# Designing a nanobody against a YciI-related protein

The target was a bacterial protein containing a YciI-related domain. The site combined a helical surface, where hydrophobic and charged side chains mingle, with a neighbouring strand.

Target sequence: MKYLCQVWFDGAMLEAMTQEEKAELDANSLNYDKDLVDSGHMIVAQALQPPKSAVTVRVRSGELSVTDGPFAETKEALGGFILIKAKDLNEAIRVAAGIPLAKLGAIEVRPVHEFGAK

Starting nanobody: QVQLQESGGGLVQAGGSLRLSCTVSGRSFFNYIIGWFRQAAGKGREFVAAMSGFFGTTYHTDSVKGRFTISKDSAKNTMYLQMNSLKPEDTAVYYCAHVFTASAKLLVFDVDNWGQGTQVTVSS

Predicted starting complex, target first:
């Protein structure tokens, strides 16, 4: 089954980190992505630009609306995602717990709709 | 898989400068570090410099620290290696690479994909 791991972080917390802490987080995150590739769990993973780079698009009664910023204005921001293949939710949770940002933010694990899944 | 194309190599006198370019294209399904390596004649490939993706952290081997600078132009999908105060010992084929790291502190990198290489020759 496929699970989307959404990586959330507090921007203020990341800004408080030293250069050394940021470098270690980068290295640990890239190494864990490699581990997931080697174990066959990885499908795709991408880090996202900061929320200030986002735009929110709506269409209402044929009217296009585009506003700057993310849809949800929350303390935590979506920083990236990892789409994984796992046997069950328990395995998906175990994989998500290894994501380095899980210690500093939160990982939302959501099962993917799989029509005709094997 | 990403494709990597180096350019900017050539012949230069000691003390001179060169700027190498690495144009990155294709599709990556996961995050990577972009790094520069070099191989002198009869030697193995050695790490030169790298830039991490998320925070843009830069790494340099001790022998080039302060002389070489890694940077990027995201609009052009291009990484640069500015090489100043070049020495004959810097003579090598320079490779751009997509890499993973075992440890940033030890400058140990696993290479996923290599570019074709560009020759840099520093005459005395």
């Amino acid at each position: 089954m496929k699970y989307l791991c959404q990586v959330w972080f507090d921007g203020a917390m990341l800004e408080a980190m030293t250069q050394e802490e940021k470098a270690e987080l980068d290295a640990n995150s890239l190494n864990y992505d490699k581990d997931l590739v080697d174990s066959g769990h990885m499908i795709v993973a991408q880090a996202l630009q900061p929320p200030k780079s986002a735009v929110t698009v709506r269409v209402r009664s044929g009217e296009l609306s585009v506003t700057d910023g993310p849809f949800a204005e929350t303390k935590e921001a979506l920083g990236g995602f990892i789409l994984i293949k796992a046997k069950d939710l328990n395995e998906a949770i175990r994989v998500a717990a290894g994501i380095p940002l899980a210690k500093l933010g939160a990982i939302e694990v959501r099962p993917v709709h799989e029509f005709g899944a094997k | 898989q990403v494709q990597l194309q180096e350019s900017g190599g050539g012949l230069v006198q000691a003390g001179g400068s060169l700027r190498l370019s690495c144009t990155v294209s294709g599709r990556s399904f996961f995050n990577y570090i972009i790094g520069w390596f070099r191989q002198a004649a009869g030697k193995g490939r050695e790490f030169v410099a790298a830039m991490s993706g998320f925070f843009g952290t830069t790494y340099h081997t001790d022998s080039v620290k302060g002389r070489f600078t890694i940077s990027k132009d995201s609009a052009k999908n291009t990484m640069y290696l500015q090489m100043n105060s070049l020495k004959p010992e810097d003579t090598a084929v320079y490779y751009c690479a997509h890499v993973f790291t075992a440890s940033a502190k030890l400058l140990v990198f696993d290479v996923d994909n290599w570019g074709q290489g560009t020759q840099v020759t520093v005459s005395s």

Numbering runs sequentially along each chain, not by an antibody scheme. The structures and binding effects described here, however plausible, were all computed rather than measured.

At the start, the binder's CDR1 loop hydrogen-bonded to the target strand at A45 to A47, CDR2 gathered around target D26, and CDR3 touched target A27 and K34. Each step made substitutions in the parent, the best binder so far.

1. According to the structural model, F29K with T57F greatly increased binding. In CDR2, threonine had touched target A23, whereas the larger phenylalanine lay against K22, L25 and D26, plausibly burying more nonpolar surface. In CDR1, lysine gave up contact with target V44 but kept the backbone hydrogen bond to A45. The pose shifted too, bringing hydrogen bonds from binder T58 and Y59 to target Q19 and K22, so neither substitution could take sole credit. Both were carried forward.

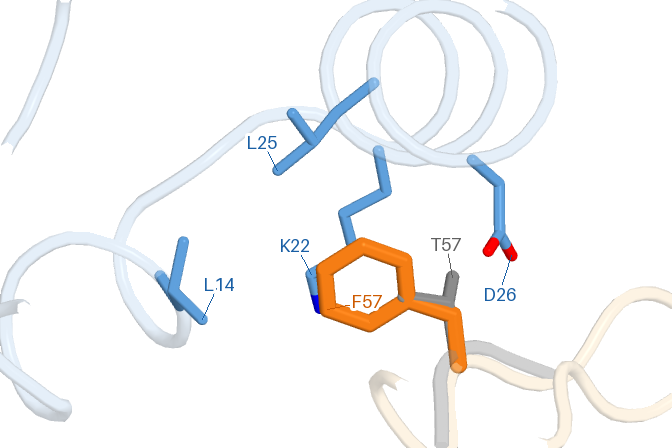
T57F beside target L14, K22, L25 and D26, with the old binder laid onto the new pose (old side chain gray, new one orange, target residues blue). Here and below, any dashes link polar atoms that lie close in one sampled model; a bond that most other predictions lack is treated as absent in the text.

2. The variant with S28T and F57R showed a large predicted loss in affinity. Binder S28 had hydrogen-bonded through backbone to target Q46, and F57 had rested on the helix. No reliable pose emerged, although a positive arginine might sit poorly beside target K22 and L25.

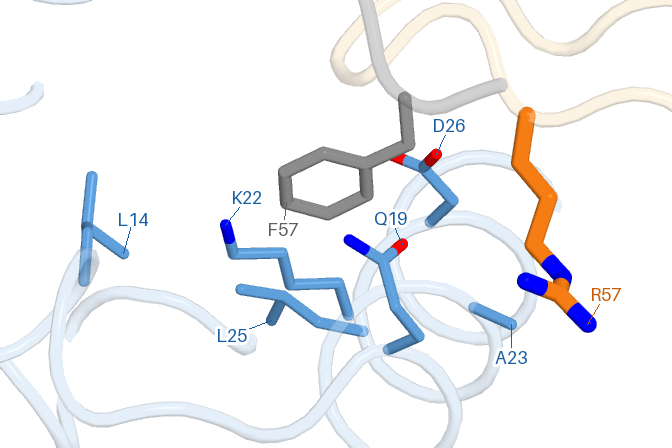
F57R with target L14, Q19, K22, A23, L25 and D26.

3. The binder with N31G and Y59K was predicted to fall far short of the parent. Binder N31 had only grazed the target, but Y59 in CDR2 had covered target A23 and hydrogen-bonded to D26 and the K22 backbone. The variant could not be placed with confidence. Lysine may have been a poor stand-in for the ring and hydroxyl, and glycine may have loosened CDR1.

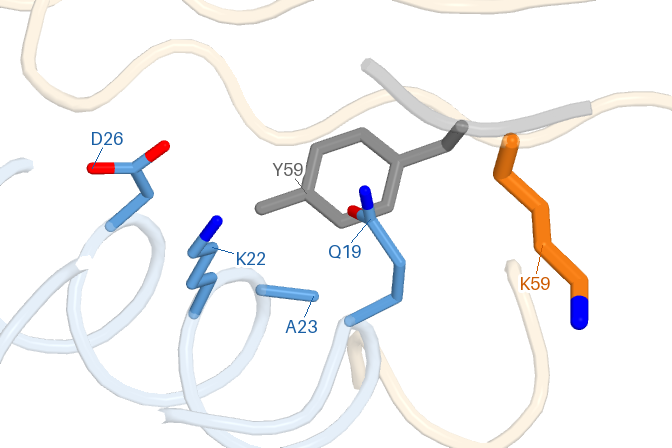
Y59K with target Q19, K22, A23 and D26.

4. In the model, I33D with F57P sharply decreased binding. The parent's I33 had leaned on target L30, and its F57 on K22, L25 and D26. The new pose was uncertain, but a charge would suit a leucine neighbour badly, and proline both removes the aromatic ring and constrains the backbone.

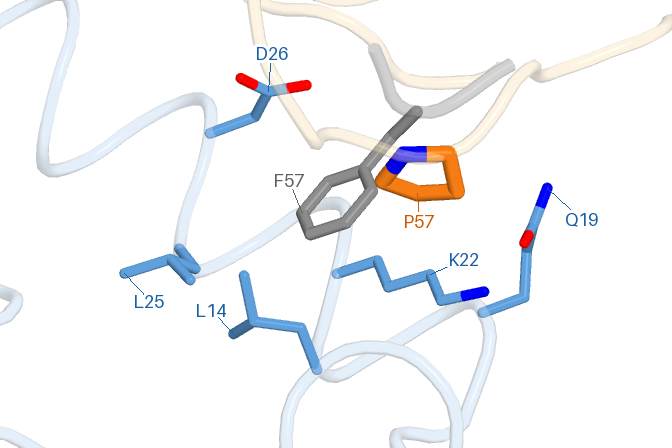
F57P near target K22, L25 and D26, with the variant laid onto the parent's pose.

5. Pairing F57T with F100L gave a computed loss in affinity. The restored threonine only brushed target Q19 and K22, and the hydrogen bonds gained in step 1 disappeared. In CDR3, leucine still met target K34, as phenylalanine had. This pointed to the missing ring at binder position 57, without isolating it.

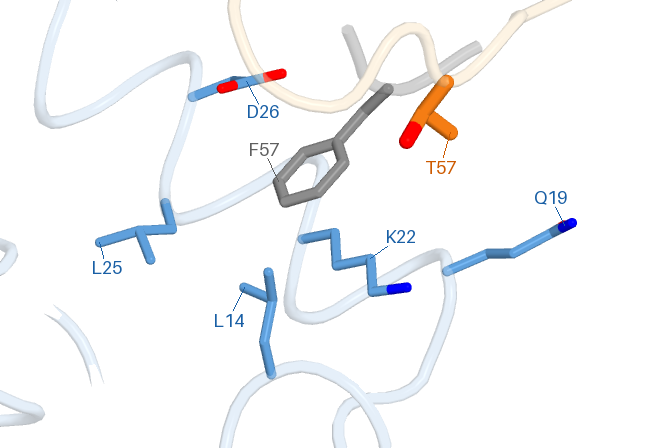
F57T with target L14, Q19, K22, L25 and D26.

6. The binder carrying F30D and F57D was expected to underperform the parent badly. Its F30, in CDR1, had nestled against target V37 and M42. With no dependable pose, the likely explanation was chemical: both substitutions put charges beside hydrophobic surface, and aspartate at 57 might also repel target D26.

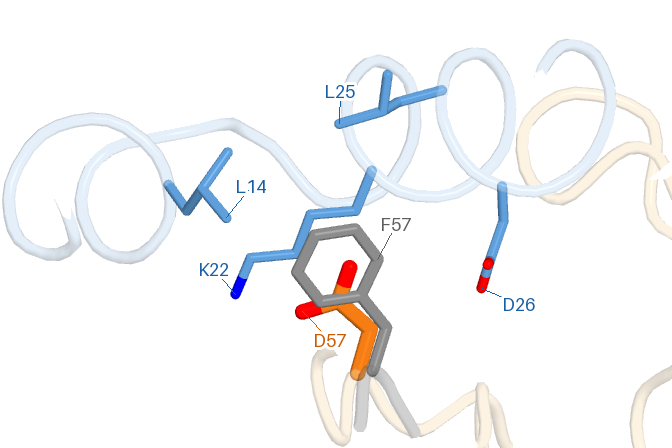
F57D near target L14, K22, L25 and D26, with the variant laid onto the parent's pose.

7. Modelling indicated that F30Y with Y59K greatly decreased binding. The parent's rings had touched target V37 and M42 from position 30, and A23 and D26 from position 59, but the new contacts could not be established. Y59K had now appeared in two heavy losses, which cast suspicion on it, though it was never tried alone.

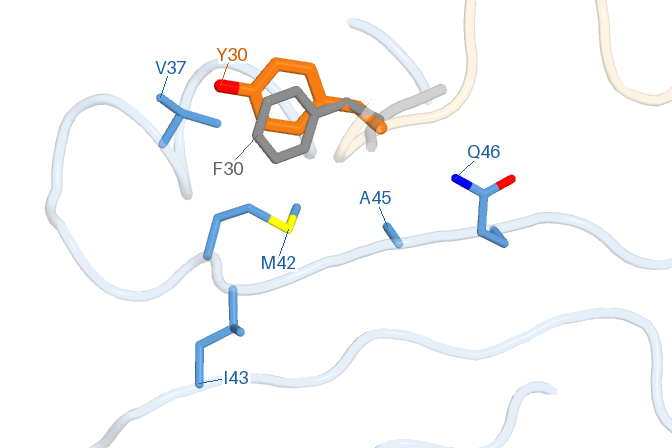
F30Y with target V37, M42, I43, A45 and Q46.

8. The F55Y and F100I variant registered a predicted gain in affinity. Tyrosine in CDR2 kept the ring's contacts with target L14, L25 and L101, added D26 and S29, and hydrogen-bonded to S29. A hydrophobic pocket with a polar rim seemed well suited to it. Isoleucine in CDR3 left target K34 and only skimmed L30, making tyrosine the likelier contributor. Both substitutions entered the parent.

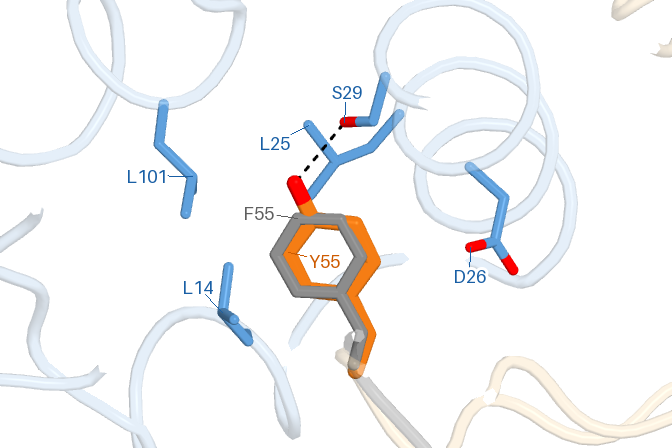
F55Y with target L14, L25, D26, S29 and L101.

9. With F54L and F57I, the binder trailed the parent in predicted affinity. Binder position 54 moved from target A47 and G79 to S29, while position 57 lost L14 and L25, kept K22 and picked up D26. Both replacements were still hydrophobic, so the size or flat shape of at least one ring probably mattered.

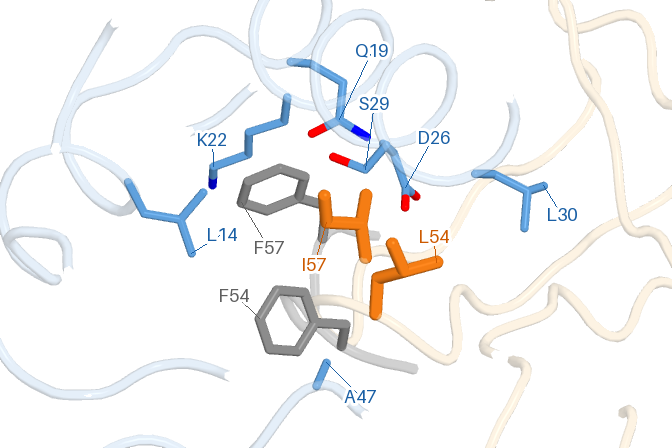
F57I and F54L with target L14, K22, D26, S29 and A47.

10. According to the model, Y55R with Y59R decreased binding. Both arginines formed salt bridges with target D26, and R55 retained the hydrogen bond to target S29. However, position 55 lost target L14 and L101, and position 59 lost its bond to the K22 backbone. Charge pairing apparently did not repay what the tyrosines had supplied.

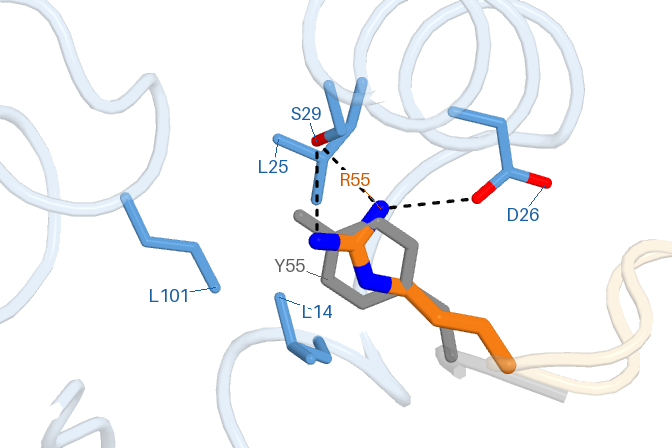
Y55R with target L14, L25, D26, S29 and L101.

11. For the variant with I33V and Y55Q, the prediction was a loss in affinity. Isoleucine in CDR1 had reached target D26 and L30, whereas the shorter valine hardly met L30. Glutamine touched target F9 and L14 but gave up L25, L101 and the S29 hydrogen bond. Thinner hydrophobic contact at either position could have been responsible.

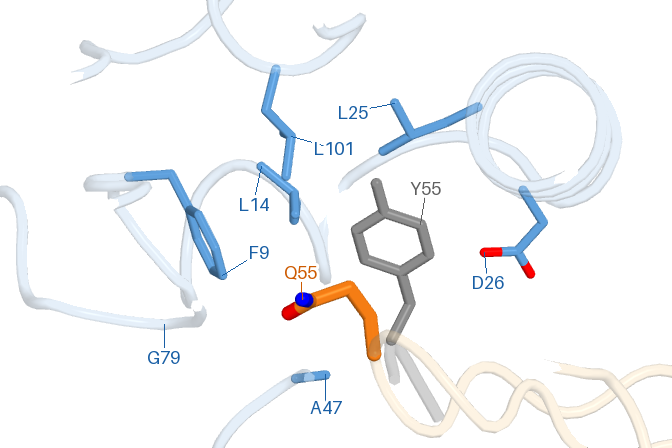
Y55Q with target F9, L14, L25, D26 and L101.

12. The binder with R27K and Y55G fell far below the parent in modelled affinity. Binder position 27 made no lasting target contact with either side chain. Glycine at 55 abandoned the pocket of target L14, L25 and L101, along with the bond to S29, so the empty pocket was the likeliest cause.

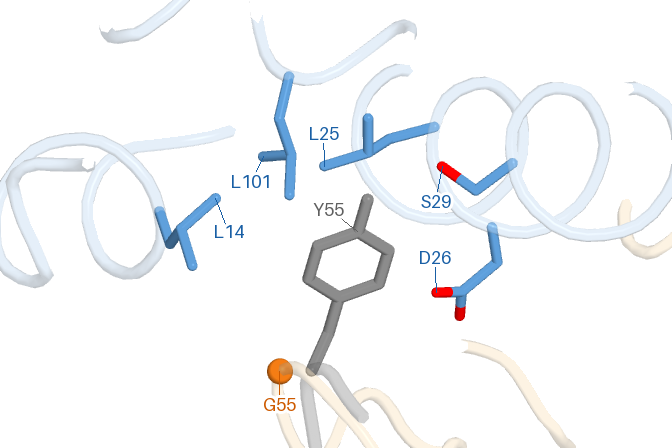
Y55G with target L14, L25, D26, S29 and L101.

13. In the computed structures, K29S with S52R steeply decreased binding. Binder K29 had touched target V44 in this parent, and the small S52 in CDR2 had hydrogen-bonded to target D26. Arginine might have been too bulky for that space despite its complementary charge, but there was no trustworthy pose to check.

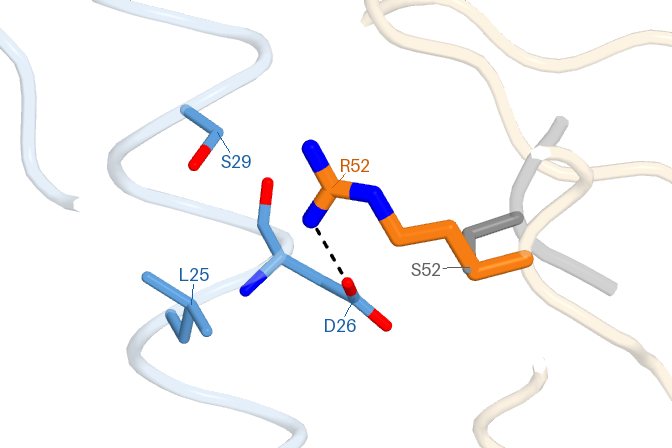
S52R with target L25, D26 and S29.

14. Combining I100L and A102V in CDR3 brought a predicted loss in affinity. Leucine, like isoleucine, made only glancing contact with target L30. Valine stayed against target A27 but lost the backbone hydrogen bond to target N31, perhaps because its branched side chain displaced the loop. The binder's own N31 also lost contacts with target L30 and D33.

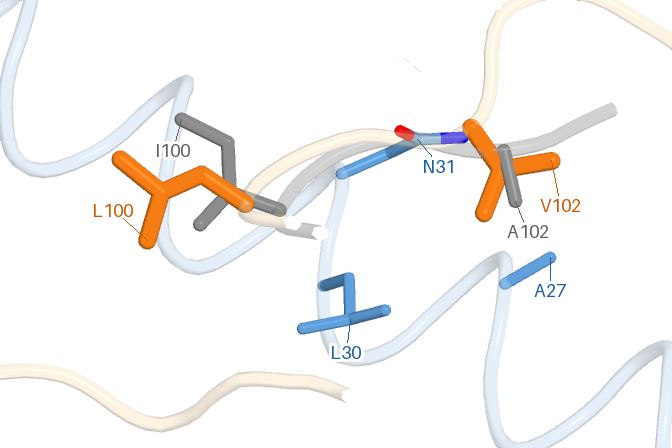
A102V and I100L with target A27, L30 and N31.

15. The binder bearing F30L and N31D was predicted to underperform the parent. Leucine kept target V37 and M42 and added D33, so its contacts showed no obvious defect. Asparagine had hydrogen-bonded to target D33, whereas aspartate scarcely reached it, consistent with repulsion between two acids.

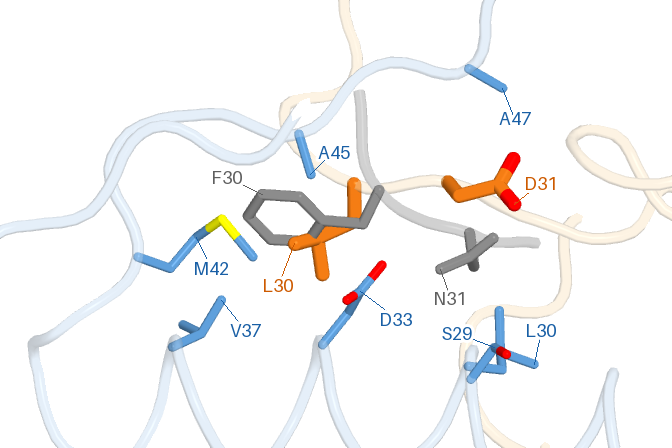
F30L and N31D with target S29, L30, D33, V37 and M42.

16. According to the structural model, F30Y with A104P increased binding. Tyrosine held target V37 and M42 and extended to D33. In CDR3, alanine's contact with target E24 gave way to proline's light touch on A27, while binder I100 gained target K34. Proline may have steadied the loop, but the two effects could not be separated. Both substitutions were kept, and the result further implicated Y59K in step 7.

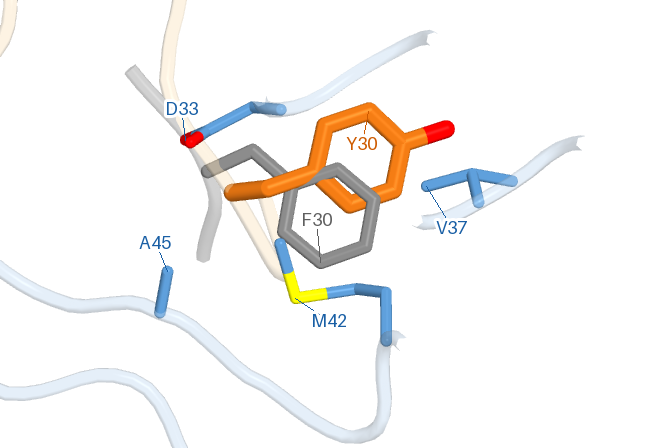
F30Y with target D33, V37, M42 and A45.

17. The S28G and N31H variant came out with a computed loss in affinity. Glycine lost the backbone hydrogen bond to target Q46, while histidine preserved the contacts with target L30 and D33 and added S29. Binder K29 also lost its backbone bond to target A45, suggesting that extra flexibility or bulk had eased CDR1 off the strand.

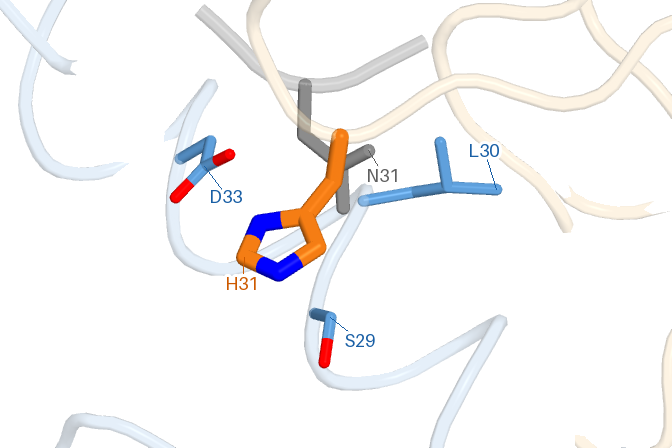
N31H with target S29, L30 and D33.

The best design overall came from step 16 and carried F29K, F30Y, F55Y, T57F, F100I and A104P. It was predicted to bind far better than the starting nanobody, with moderate confidence in its modelled interface.

Final sequence: QVQLQESGGGLVQAGGSLRLSCTVSGRSKYNYIIGWFRQAAGKGREFVAAMSGFYGFTYHTDSVKGRFTISKDSAKNTMYLQMNSLKPEDTAVYYCAHVITASPKLLVFDVDNWGQGTQVTVSS

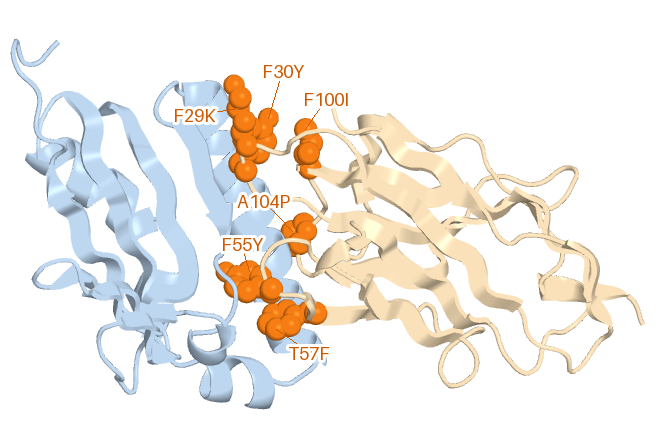
The final complex, with the target pale blue, the binder pale orange and side chains that differ from the start as orange spheres.

For this target, the predictions favored an aromatic CDR2. Binder Y55 filled the pocket of target L14, L25 and L101 while hydrogen-bonding to S29. Binder F57 covered target L14 and K22, and F54 lay along the target strand. Binder Y59 and the small S52 supplied neutral hydrogen bonds to target D26.

In CDR1, they favored backbone hydrogen bonds from positions 28 and 29 to target Q46 and A45, an aromatic ring at 30 against target V37 and M42, asparagine at 31 beside target D33, and isoleucine at 33 against target L30. The preferred CDR3 had isoleucine at 100 by target K34, a small alanine at 102 by target N31, and proline at 104.

Because substitutions came in pairs, these individual preferences remained inferences. Taken together, the predictions argued against putting acids in CDR1, replacing the CDR2 rings with smaller side chains, or trading CDR2's close fit for arginine or lysine merely because target D26 lay nearby.